# Reading a nanobody interface on a dual specificity phosphatase

The surface covered by our nanobody is made mostly of loops, with a few helical residues alongside, and it mixes aromatic, small nonpolar and charged side chains. It belongs to a dual specificity protein phosphatase from Paramecium, and the sequence may represent just one domain.

Target: MLNHNIALVMSLDNEIKDKGNLFVGGWESIKLIKDQQINAVLSAVWFGCKSLDKNVEHLIIKAEDNPNYEMSKHFEESVKFINDNLKITNVLVHCAAGISRSVCLIIAYMIKIHKIKPQDALMKIQQNRKWANPNDGFKKQLEKYYNEVIEGVQ

Starting nanobody: QVQLVESGGGVVQPGRSLRLSCAASGFTSGTLAMGWYRQAPGKQRELVASIITVNDEINYADSVKGRFTISRDNSKNTMYLQMNSLKPEDTAVYYCAKDGYDSSGRYGTYWGQGTQVTVSS

Modelled complex:
């Protein structure tokens, strides 16, 4: 467990063209973005959030942490944001507590880009953030997304 | 088990004030964010004001800045919205909401039932 406020999800190998590290956290992770050289932030929050410095790419997704909330409508936009920005910077994906909404979007990224099964993706995140646990509705949506992605692979 | 109850809505003339209250129960001490949303007929819900409790960050919609003030009283588990200089476009159902932990340790976003505010010109 690295830090209550922020955790490394993915450390990219020097041999891979992606240049940045992917982080997850809650509200407190925002104050660490400069120290972690994070220049792209995805905020998955329902209550708004403070504007970041102009040099930080900031995507705000209004999302409830509720099993009945359709998080999957945000998957493609979130995946694109994470994937594109990891080529040039460290990326933070956060929500209020860094447990459910942000973890869900990171798993969607790992499914689409790395073809990782949802449970395996969650276990990888839990290596450094053991309490990461999307709500049951988000887990079902991630399983559906995985099946759609795999069916689209030839 | 989690309950949010709004009160203080009503019908007022433009330029007048109202104070909304949101009494919360069933949460543990882990509430991380709370706020007020409103929904006018035929419109999507929009954020009005919020408190991020870990650092007391307060956010307002541009349309209410300088007129509305969000606050809380932790001893009463109550959040408030002071609404001054009300305009007809403030007419909506106002909802309180919280991100927090319930008594079983489950984290989530929880909503009240809403209270009507009508500003008649």
């Amino acid at each position: 467990m690295l830090n209550h406020n922020i955790a490394l999800v993915m450390s990219l190998d020097n041999e891979i063209k992606d240049k940045g590290n992917l982080f997850v956290g809650g509200w407190e992770s925002i104050k660490l973005i400069k120290d972690q050289q994070i220049n792209a932030v995805l905020s998955a929050v329902w209550f708004g959030c403070k504007s970041l410095d102009k040099n930080v790419e900031h995507l705000i997704i209004k999302a409830e942490d509720n099993p009945n909330y359709e998080m999957s409508k945000h998957f493609e936009e979130s995946v694109k944001f994470i994937n594109d920005n990891l080529k040039i910077t460290n990326v933070l994906v956060h929500c209020a507590a860094g447990i459910s909404r942000s973890v869900c979007l990171i798993i969607a990224y790992m499914i689409k880009i790395h073809k990782i099964k949802p449970q395996d993706a969650l276990m990888k995140i839990q290596q450094n953030r053991k309490w990461a646990n999307p709500n049951d509705g988000f887990k079902k949506q991630l399983e559906k997304y995985y099946n759609e992605v795999i069916e689209g692979v030839q | 088990q989690v309950q949010l109850v709004e009160s203080g809505g009503g019908v007022v003339q433009p330029g007048r004030s109202l104070r909304l209250s949101c009494a919360a129960s069933g949460f543990t001490s882990g509430t991380l964010a709370m706020g007020w949303y409103r929904q006018a007929p035929g419109k999507q819900r929009e954020l009005v004001a919020s408190i991020i409790t870990v650092n007391d960050e307060i956010n307002y919609a541009d349309s209410v800045k300088g007129r509305f003030t969000i606050s809380r009283d932790n001893s009463k588990n109550t959040m408030y919205l002071q609404m001054n200089s009300l305009k007809p476009e403030d007419t909506a159902v106002y909802y309180c909401a919280k991100d927090g932990y319930d008594s079983s340790g489950r984290y989530g976003t929880y909503w009240g039932q809403g209270t009507q505010v009508t500003v008649s010109s």

All structures and binding effects here are model predictions, and experiments might show otherwise. Residues are numbered sequentially along each chain, with no antibody scheme. Each step mutates the parent, meaning the best design so far.

## 1. D99->E

Binder D99, in CDR3, lies against target F47 and forms a salt bridge with target R101. Evaluating D99->E suggests better predicted binding, and the variant becomes the parent.

Glutamate keeps both interactions, while binder Y37, in the framework, gains contact with target K62. The extra methylene may let the carboxylate meet the arginine with less strain.

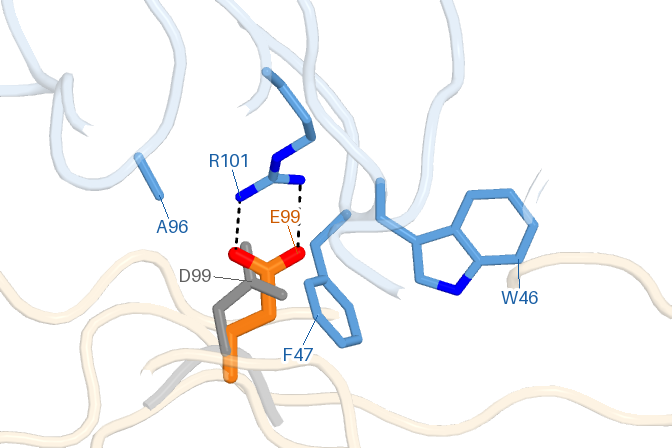
D99->E near target W46, F47, A96 and R101, with the old side chain gray, the new one orange and target residues blue. Each close-up shows one of several predicted models, with close polar atoms joined by dashes; the text counts only contacts that most of the models share.

## 2. A97->M and G108->F

In CDR3, binder A97 rests on target F47, and binder G108 grazes target D65. Carrying A97->M and G108->F, the nanobody is predicted to underperform the parent, which we keep.

The new phenylalanine reaches target N66 and P67, but the methionine hardly meets target F47. Contacts around that ring rearrange: binder Y37 and I52 gain interactions, while binder L47 loses its packing and S50 its hydrogen bond. Added bulk may disturb the fit, though either mutation could be responsible.

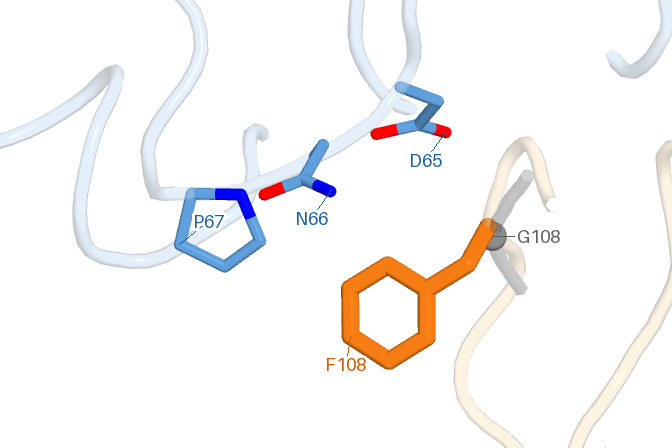
G108->F near target D65, N66 and P67.

## 3. S50->L and V54->W

In CDR2, binder S50 touches target F47 and hydrogen bonds to its backbone, while binder V54 meets the helical target residues W27 and E28. For S50->L with V54->W, predicted binding is much lower, so the parent stays.

No reliable bound arrangement emerges. Both side chains grow, making crowding a plausible cause.

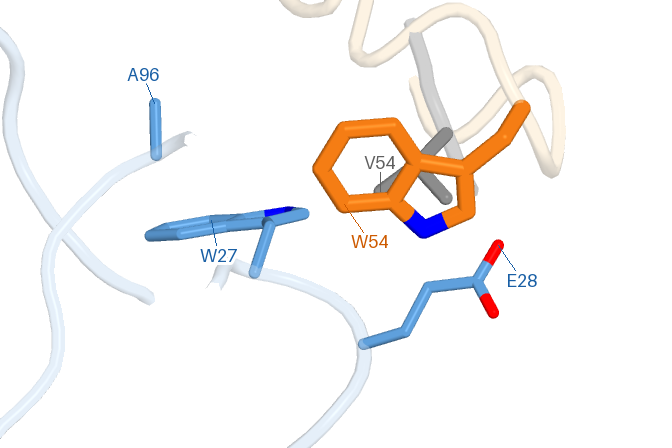
V54->W near target W27, E28 and A96.

## 4. L32->Y

Binder L32, in CDR1, covers target A96 and A97. Once L32->Y is in place, the nanobody is expected to bind more loosely, and the mutation is dropped.

The tyrosine finds no lasting contact, although binder Y37 adds a hydrogen bond to target W46. Leucine probably suits this small nonpolar patch better than a long, rigid ring with a polar tip.

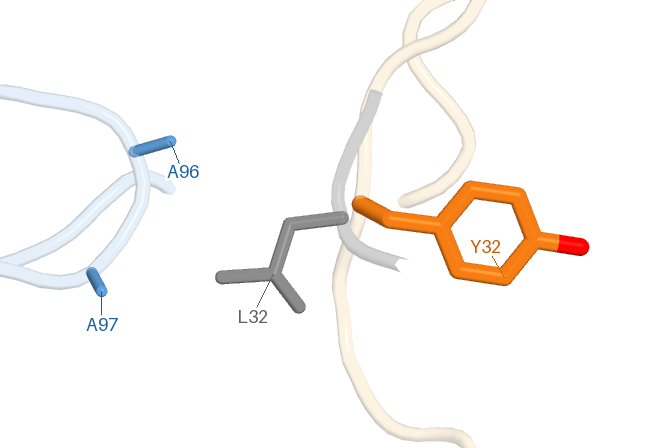
L32->Y near target A96 and A97.

## 5. A33->M and E57->D

Binder A33, in CDR1, touches target F47; binder E57, in CDR2, lies along target K50 and hydrogen bonds to its backbone. It seems that A33->M with E57->D is unfavorable to predicted binding, and neither is kept.

Methionine spreads across target W46, F47 and A96, and aspartate trades the backbone bond for a salt bridge with target K50. However, binder E99 and S50 lose interactions with target F47, and binder Y37 leaves target K62. The methionine may gain its contacts at its neighbors' expense, but its effect is not isolated.

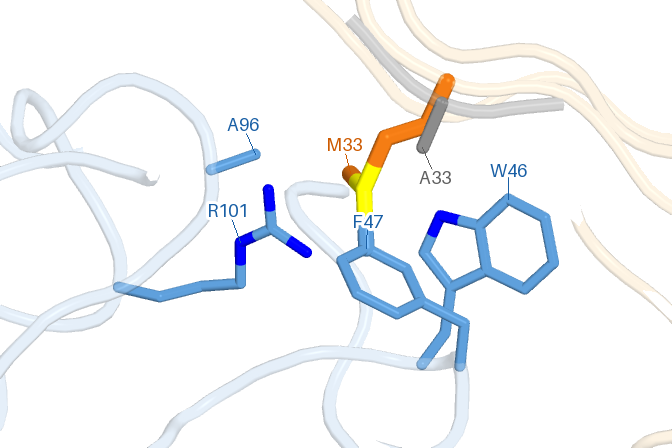
A33->M near target W46, F47, A96 and R101.

## 6. E57->Q and A97->F

Binder E57 holds the backbone of target K50, and binder A97 sits against target F47. Evaluating E57->Q with A97->F suggests far poorer predicted binding, leaving the parent unchanged.

The complex is too uncertain for us to read its contacts. A phenyl ring may not fit where a methyl did, and removing a negative charge beside a lysine could add to the cost.

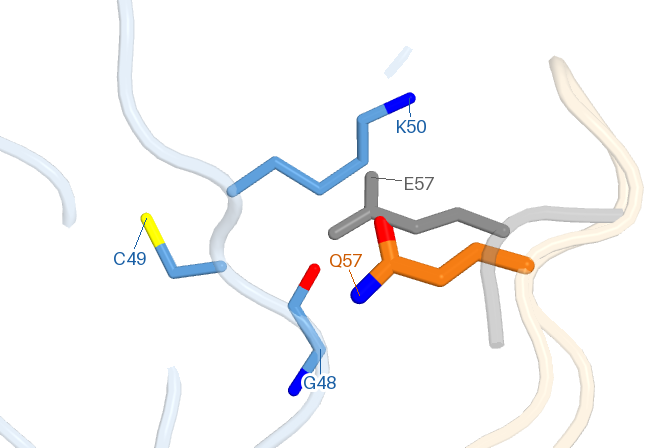
E57->Q near target G48, C49 and K50.

## 7. G35->E and Y107->W

Binder G35, in CDR1, only brushes target F47, while binder Y107, in CDR3, leans on target A97. With G35->E and Y107->W, the nanobody falls far short of the parent in modelled binding, and both are discarded.

It cannot be placed on the target with confidence. Burying a carboxylate beside an aromatic ring could be costly, as could fitting in the larger tryptophan.

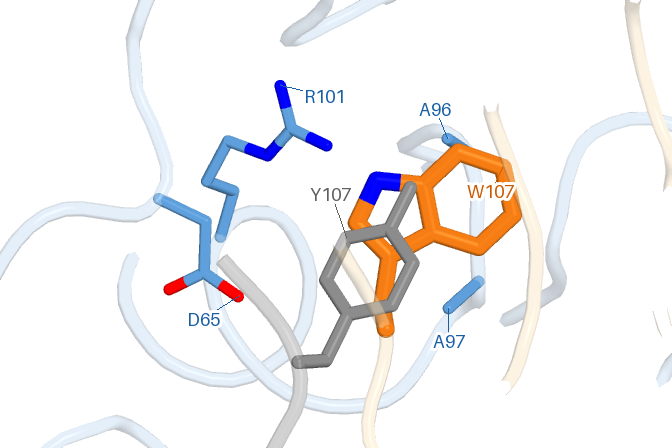
Y107->W near target D65, A96, A97 and R101.

## 8. I52->W

Binder I52, in CDR2, contacts target W27. For I52->W, computed binding is lower, so isoleucine stays.

Tryptophan keeps that contact, adds target V45, F47 and A96, and hydrogen bonds to the backbone of target G48. Binder Y37 loses target K62. These contacts do not readily explain the result, a reminder that touching more of the target need not help.

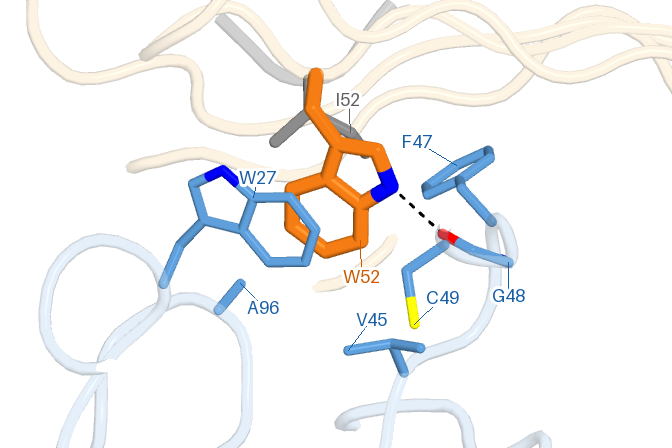
I52->W near target W27, V45, F47, G48 and A96.

## 9. A33->L and I52->V

Binder A33 meets target F47, and binder I52 meets target W27. Once A33->L and I52->V are introduced, the nanobody is predicted to bind more loosely, and the parent stands.

Leucine touches target F47 and A96, and valine still reaches target W27. Elsewhere, binder V54 loses target W27, binder Y37 loses target K62, and binder S50 loses its hydrogen bond. As in step 5, a larger residue at binder position 33 may shift the interface, though the shorter valine could contribute.

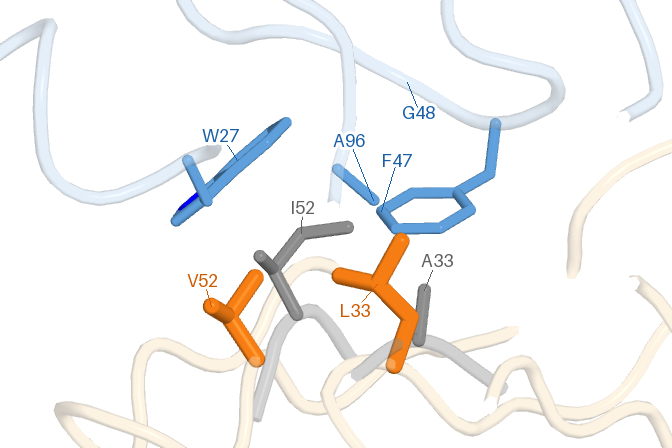
A33->L and I52->V near target W27, F47, G48 and A96.

## 10. S50->G and G108->A

Binder S50 contacts target F47 and bonds to its backbone; binder G108 scarcely reaches target D65. Placed in the parent, S50->G and G108->A seem favorable to predicted binding, and both are carried forward.

Neither new residue makes more than a glancing contact. However, binder N59 now hydrogen bonds to the backbone of target F47 and settles against target G48. Removing the serine side chain may let CDR2 engage this loop differently, while alanine may steady CDR3. This step cannot divide the credit.

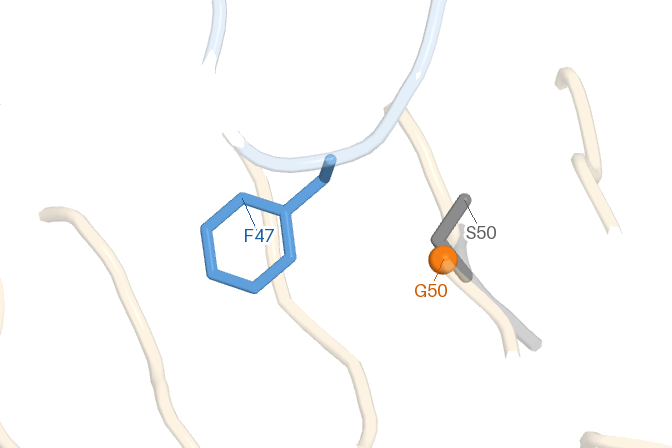
S50->G near target F47.

## 11. E99->D and A108->G

Binder E99 touches target F47 and pairs with target R101, while binder A108 skims target D65. Evaluating the reversions E99->D and A108->G suggests poorer predicted binding, so the parent is retained.

Aspartate keeps both interactions and adds target A96, and glycine remains marginal to the interface. Binder Y37 loses target K62, mirroring step 1. This fits a preference for the longer acid, although two positions change here.

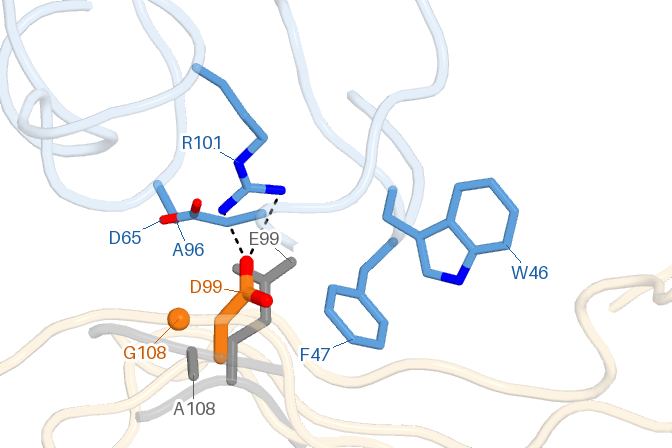
E99->D and A108->G near target F47, D65, A96 and R101.

## 12. I52->P

Binder I52 rests against target W27. The nanobody carrying I52->P is predicted to underperform the parent by a wide margin and is set aside.

Proline still touches target W27, but binder L32 loses target A96, and binder E57 loses its bond to the backbone of target K50. Proline restricts the backbone and lacks an amide hydrogen, so it may distort CDR2 and the way the nanobody sits.

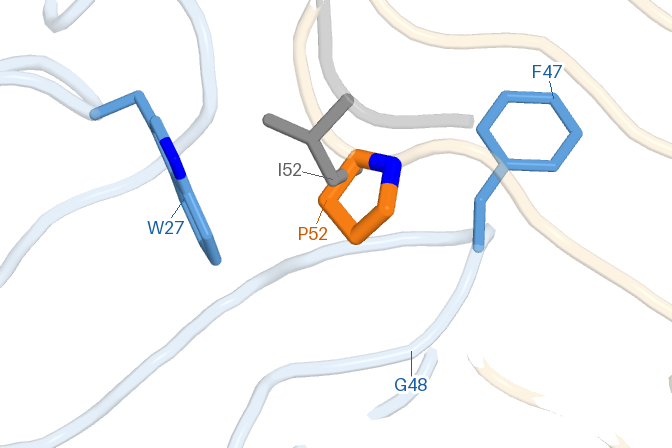
I52->P near target W27, F47 and G48.

## 13. E99->D

Binder E99, the partner of target F47 and R101, now changes while binder A108 remains. For E99->D alone, predicted binding is much lower, and glutamate stays.

No dependable complex is obtained. Since the charge is unchanged, reach probably matters. The drop is larger than in step 11, suggesting that binder positions 99 and 108 influence each other, though we have no contacts to explain how.

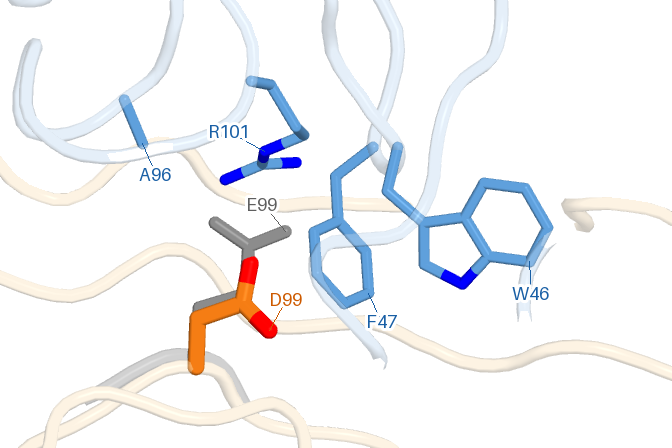
E99->D, with the variant laid onto the parent's pose, near target W46, F47, A96 and R101.

## 14. L32->Y and V54->A

Binder L32 lies over target A96 and A97, and binder V54 over target W27 and E28. Once L32->Y and V54->A are made, the nanobody is expected to bind far more loosely, and neither is retained.

Its position on the target becomes uncertain. The tyrosine is already unfavorable in step 4, and trimming valine may weaken another nonpolar contact.

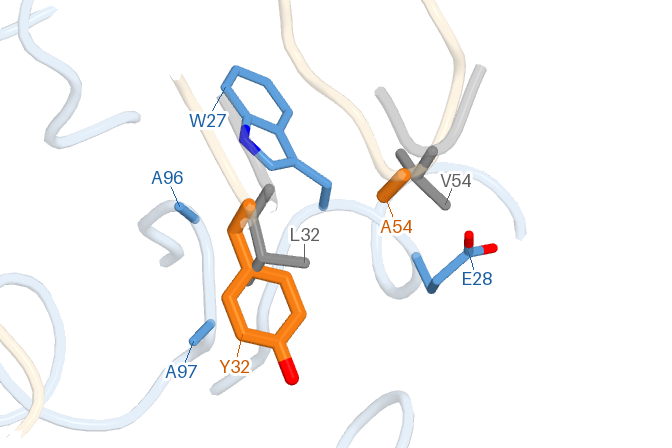
L32->Y and V54->A near target W27, E28, A96 and A97.

## 15. Y101->F and Y107->F

In CDR3, binder Y101 contacts target I99, and binder Y107 contacts target A97. It seems that Y101->F with Y107->F is favorable to modelled binding, and this variant becomes the parent.

Binder F101 keeps target I99, while binder F107 covers target A96 as well as A97. Removing the hydroxyls preserves the rings and may lower the cost of shedding water against these nonpolar residues. The gain belongs to the pair, since neither is tried alone.

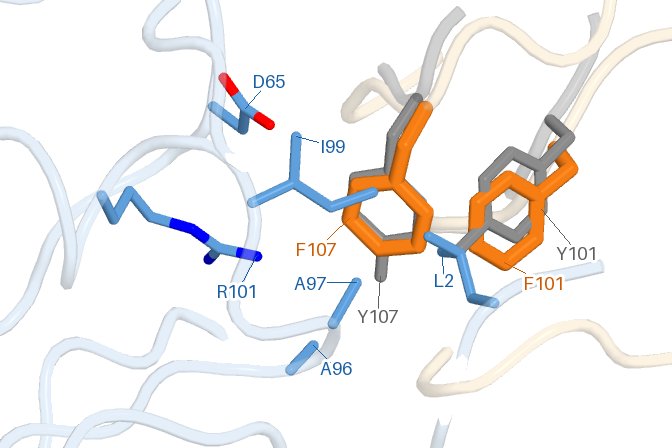
Y101->F and Y107->F near target A96, A97, I99 and R101.

## 16. G50->L

Binder G50 makes only faint contact with target F47. Evaluating G50->L suggests far poorer predicted binding, so glycine remains.

The variant has no well-defined binding mode. Leucine probably crowds the target loop at F47 and G48, which could also account for step 3 without telling us the effect of V54->W.

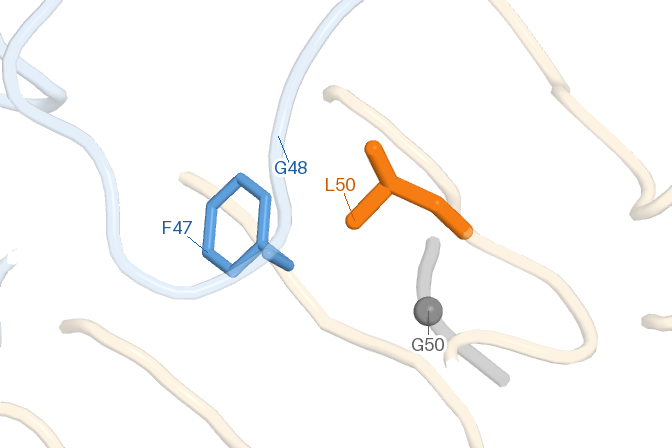
G50->L near target F47 and G48.

## 17. A33->V and A97->W

Binder A33 and A97 both touch target F47. Carrying A33->V and A97->W, the nanobody is predicted to fall far below the parent, which we keep.

No trustworthy placement is found. Enlarging both alanines probably takes up space that the target's ring needs, in line with the other variants at these positions.

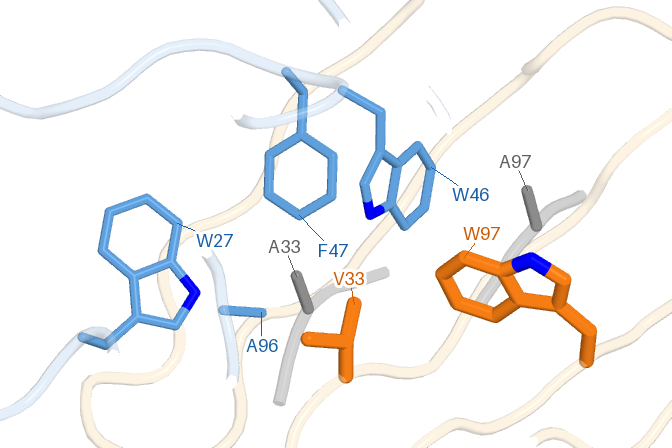
A33->V and A97->W near target W27, W46, F47 and A96.

## The resulting design and the target's preferences

The best design is the one from step 15, predicted to bind far better than the start. It carries S50->G, D99->E, Y101->F, Y107->F and G108->A, and its interface is modelled with confidence.

Final nanobody: QVQLVESGGGVVQPGRSLRLSCAASGFTSGTLAMGWYRQAPGKQRELVAGIITVNDEINYADSVKGRFTISRDNSKNTMYLQMNSLKPEDTAVYYCAKEGFDSSGRFATYWGQGTQVTVSS

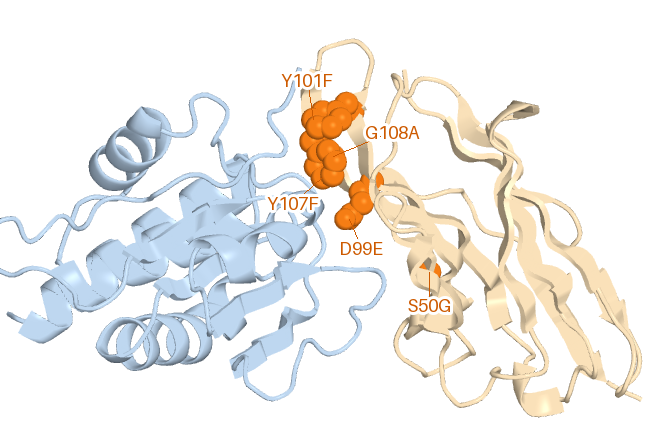
The whole final complex, with the target pale blue, the binder pale orange and side chains that differ from the start as orange spheres.

The predictions favor a binder that leaves room for target F47, surrounding it with binder A33, Y37, L47, A97 and E99. They prefer alanine at binder positions 33 and 97, although larger residues there are only tried alongside other mutations. Binder G50, introduced with A108, is favored too, with binder N59 bonding to the target backbone. At binder position 99, glutamate is preferred to aspartate as the partner of target R101.

On the nonpolar patch of target A96, A97 and I99, the predictions favor binder L32 and the pair F101 and F107. Against target W27, they favor the medium-sized aliphatic side chains of binder I52 and V54. Binder E57 and I58 hydrogen bond to target K50, binder T109 to target D65 and N66, and binder Y37 and W111 lie against target W46; of these, only E57 is varied.

The changes to avoid, on these predictions, are bulk around target F47, tyrosine at binder position 32, and proline or tryptophan at binder position 52. Modest adjustments of length and polarity fare better here than large side chains that add contacts.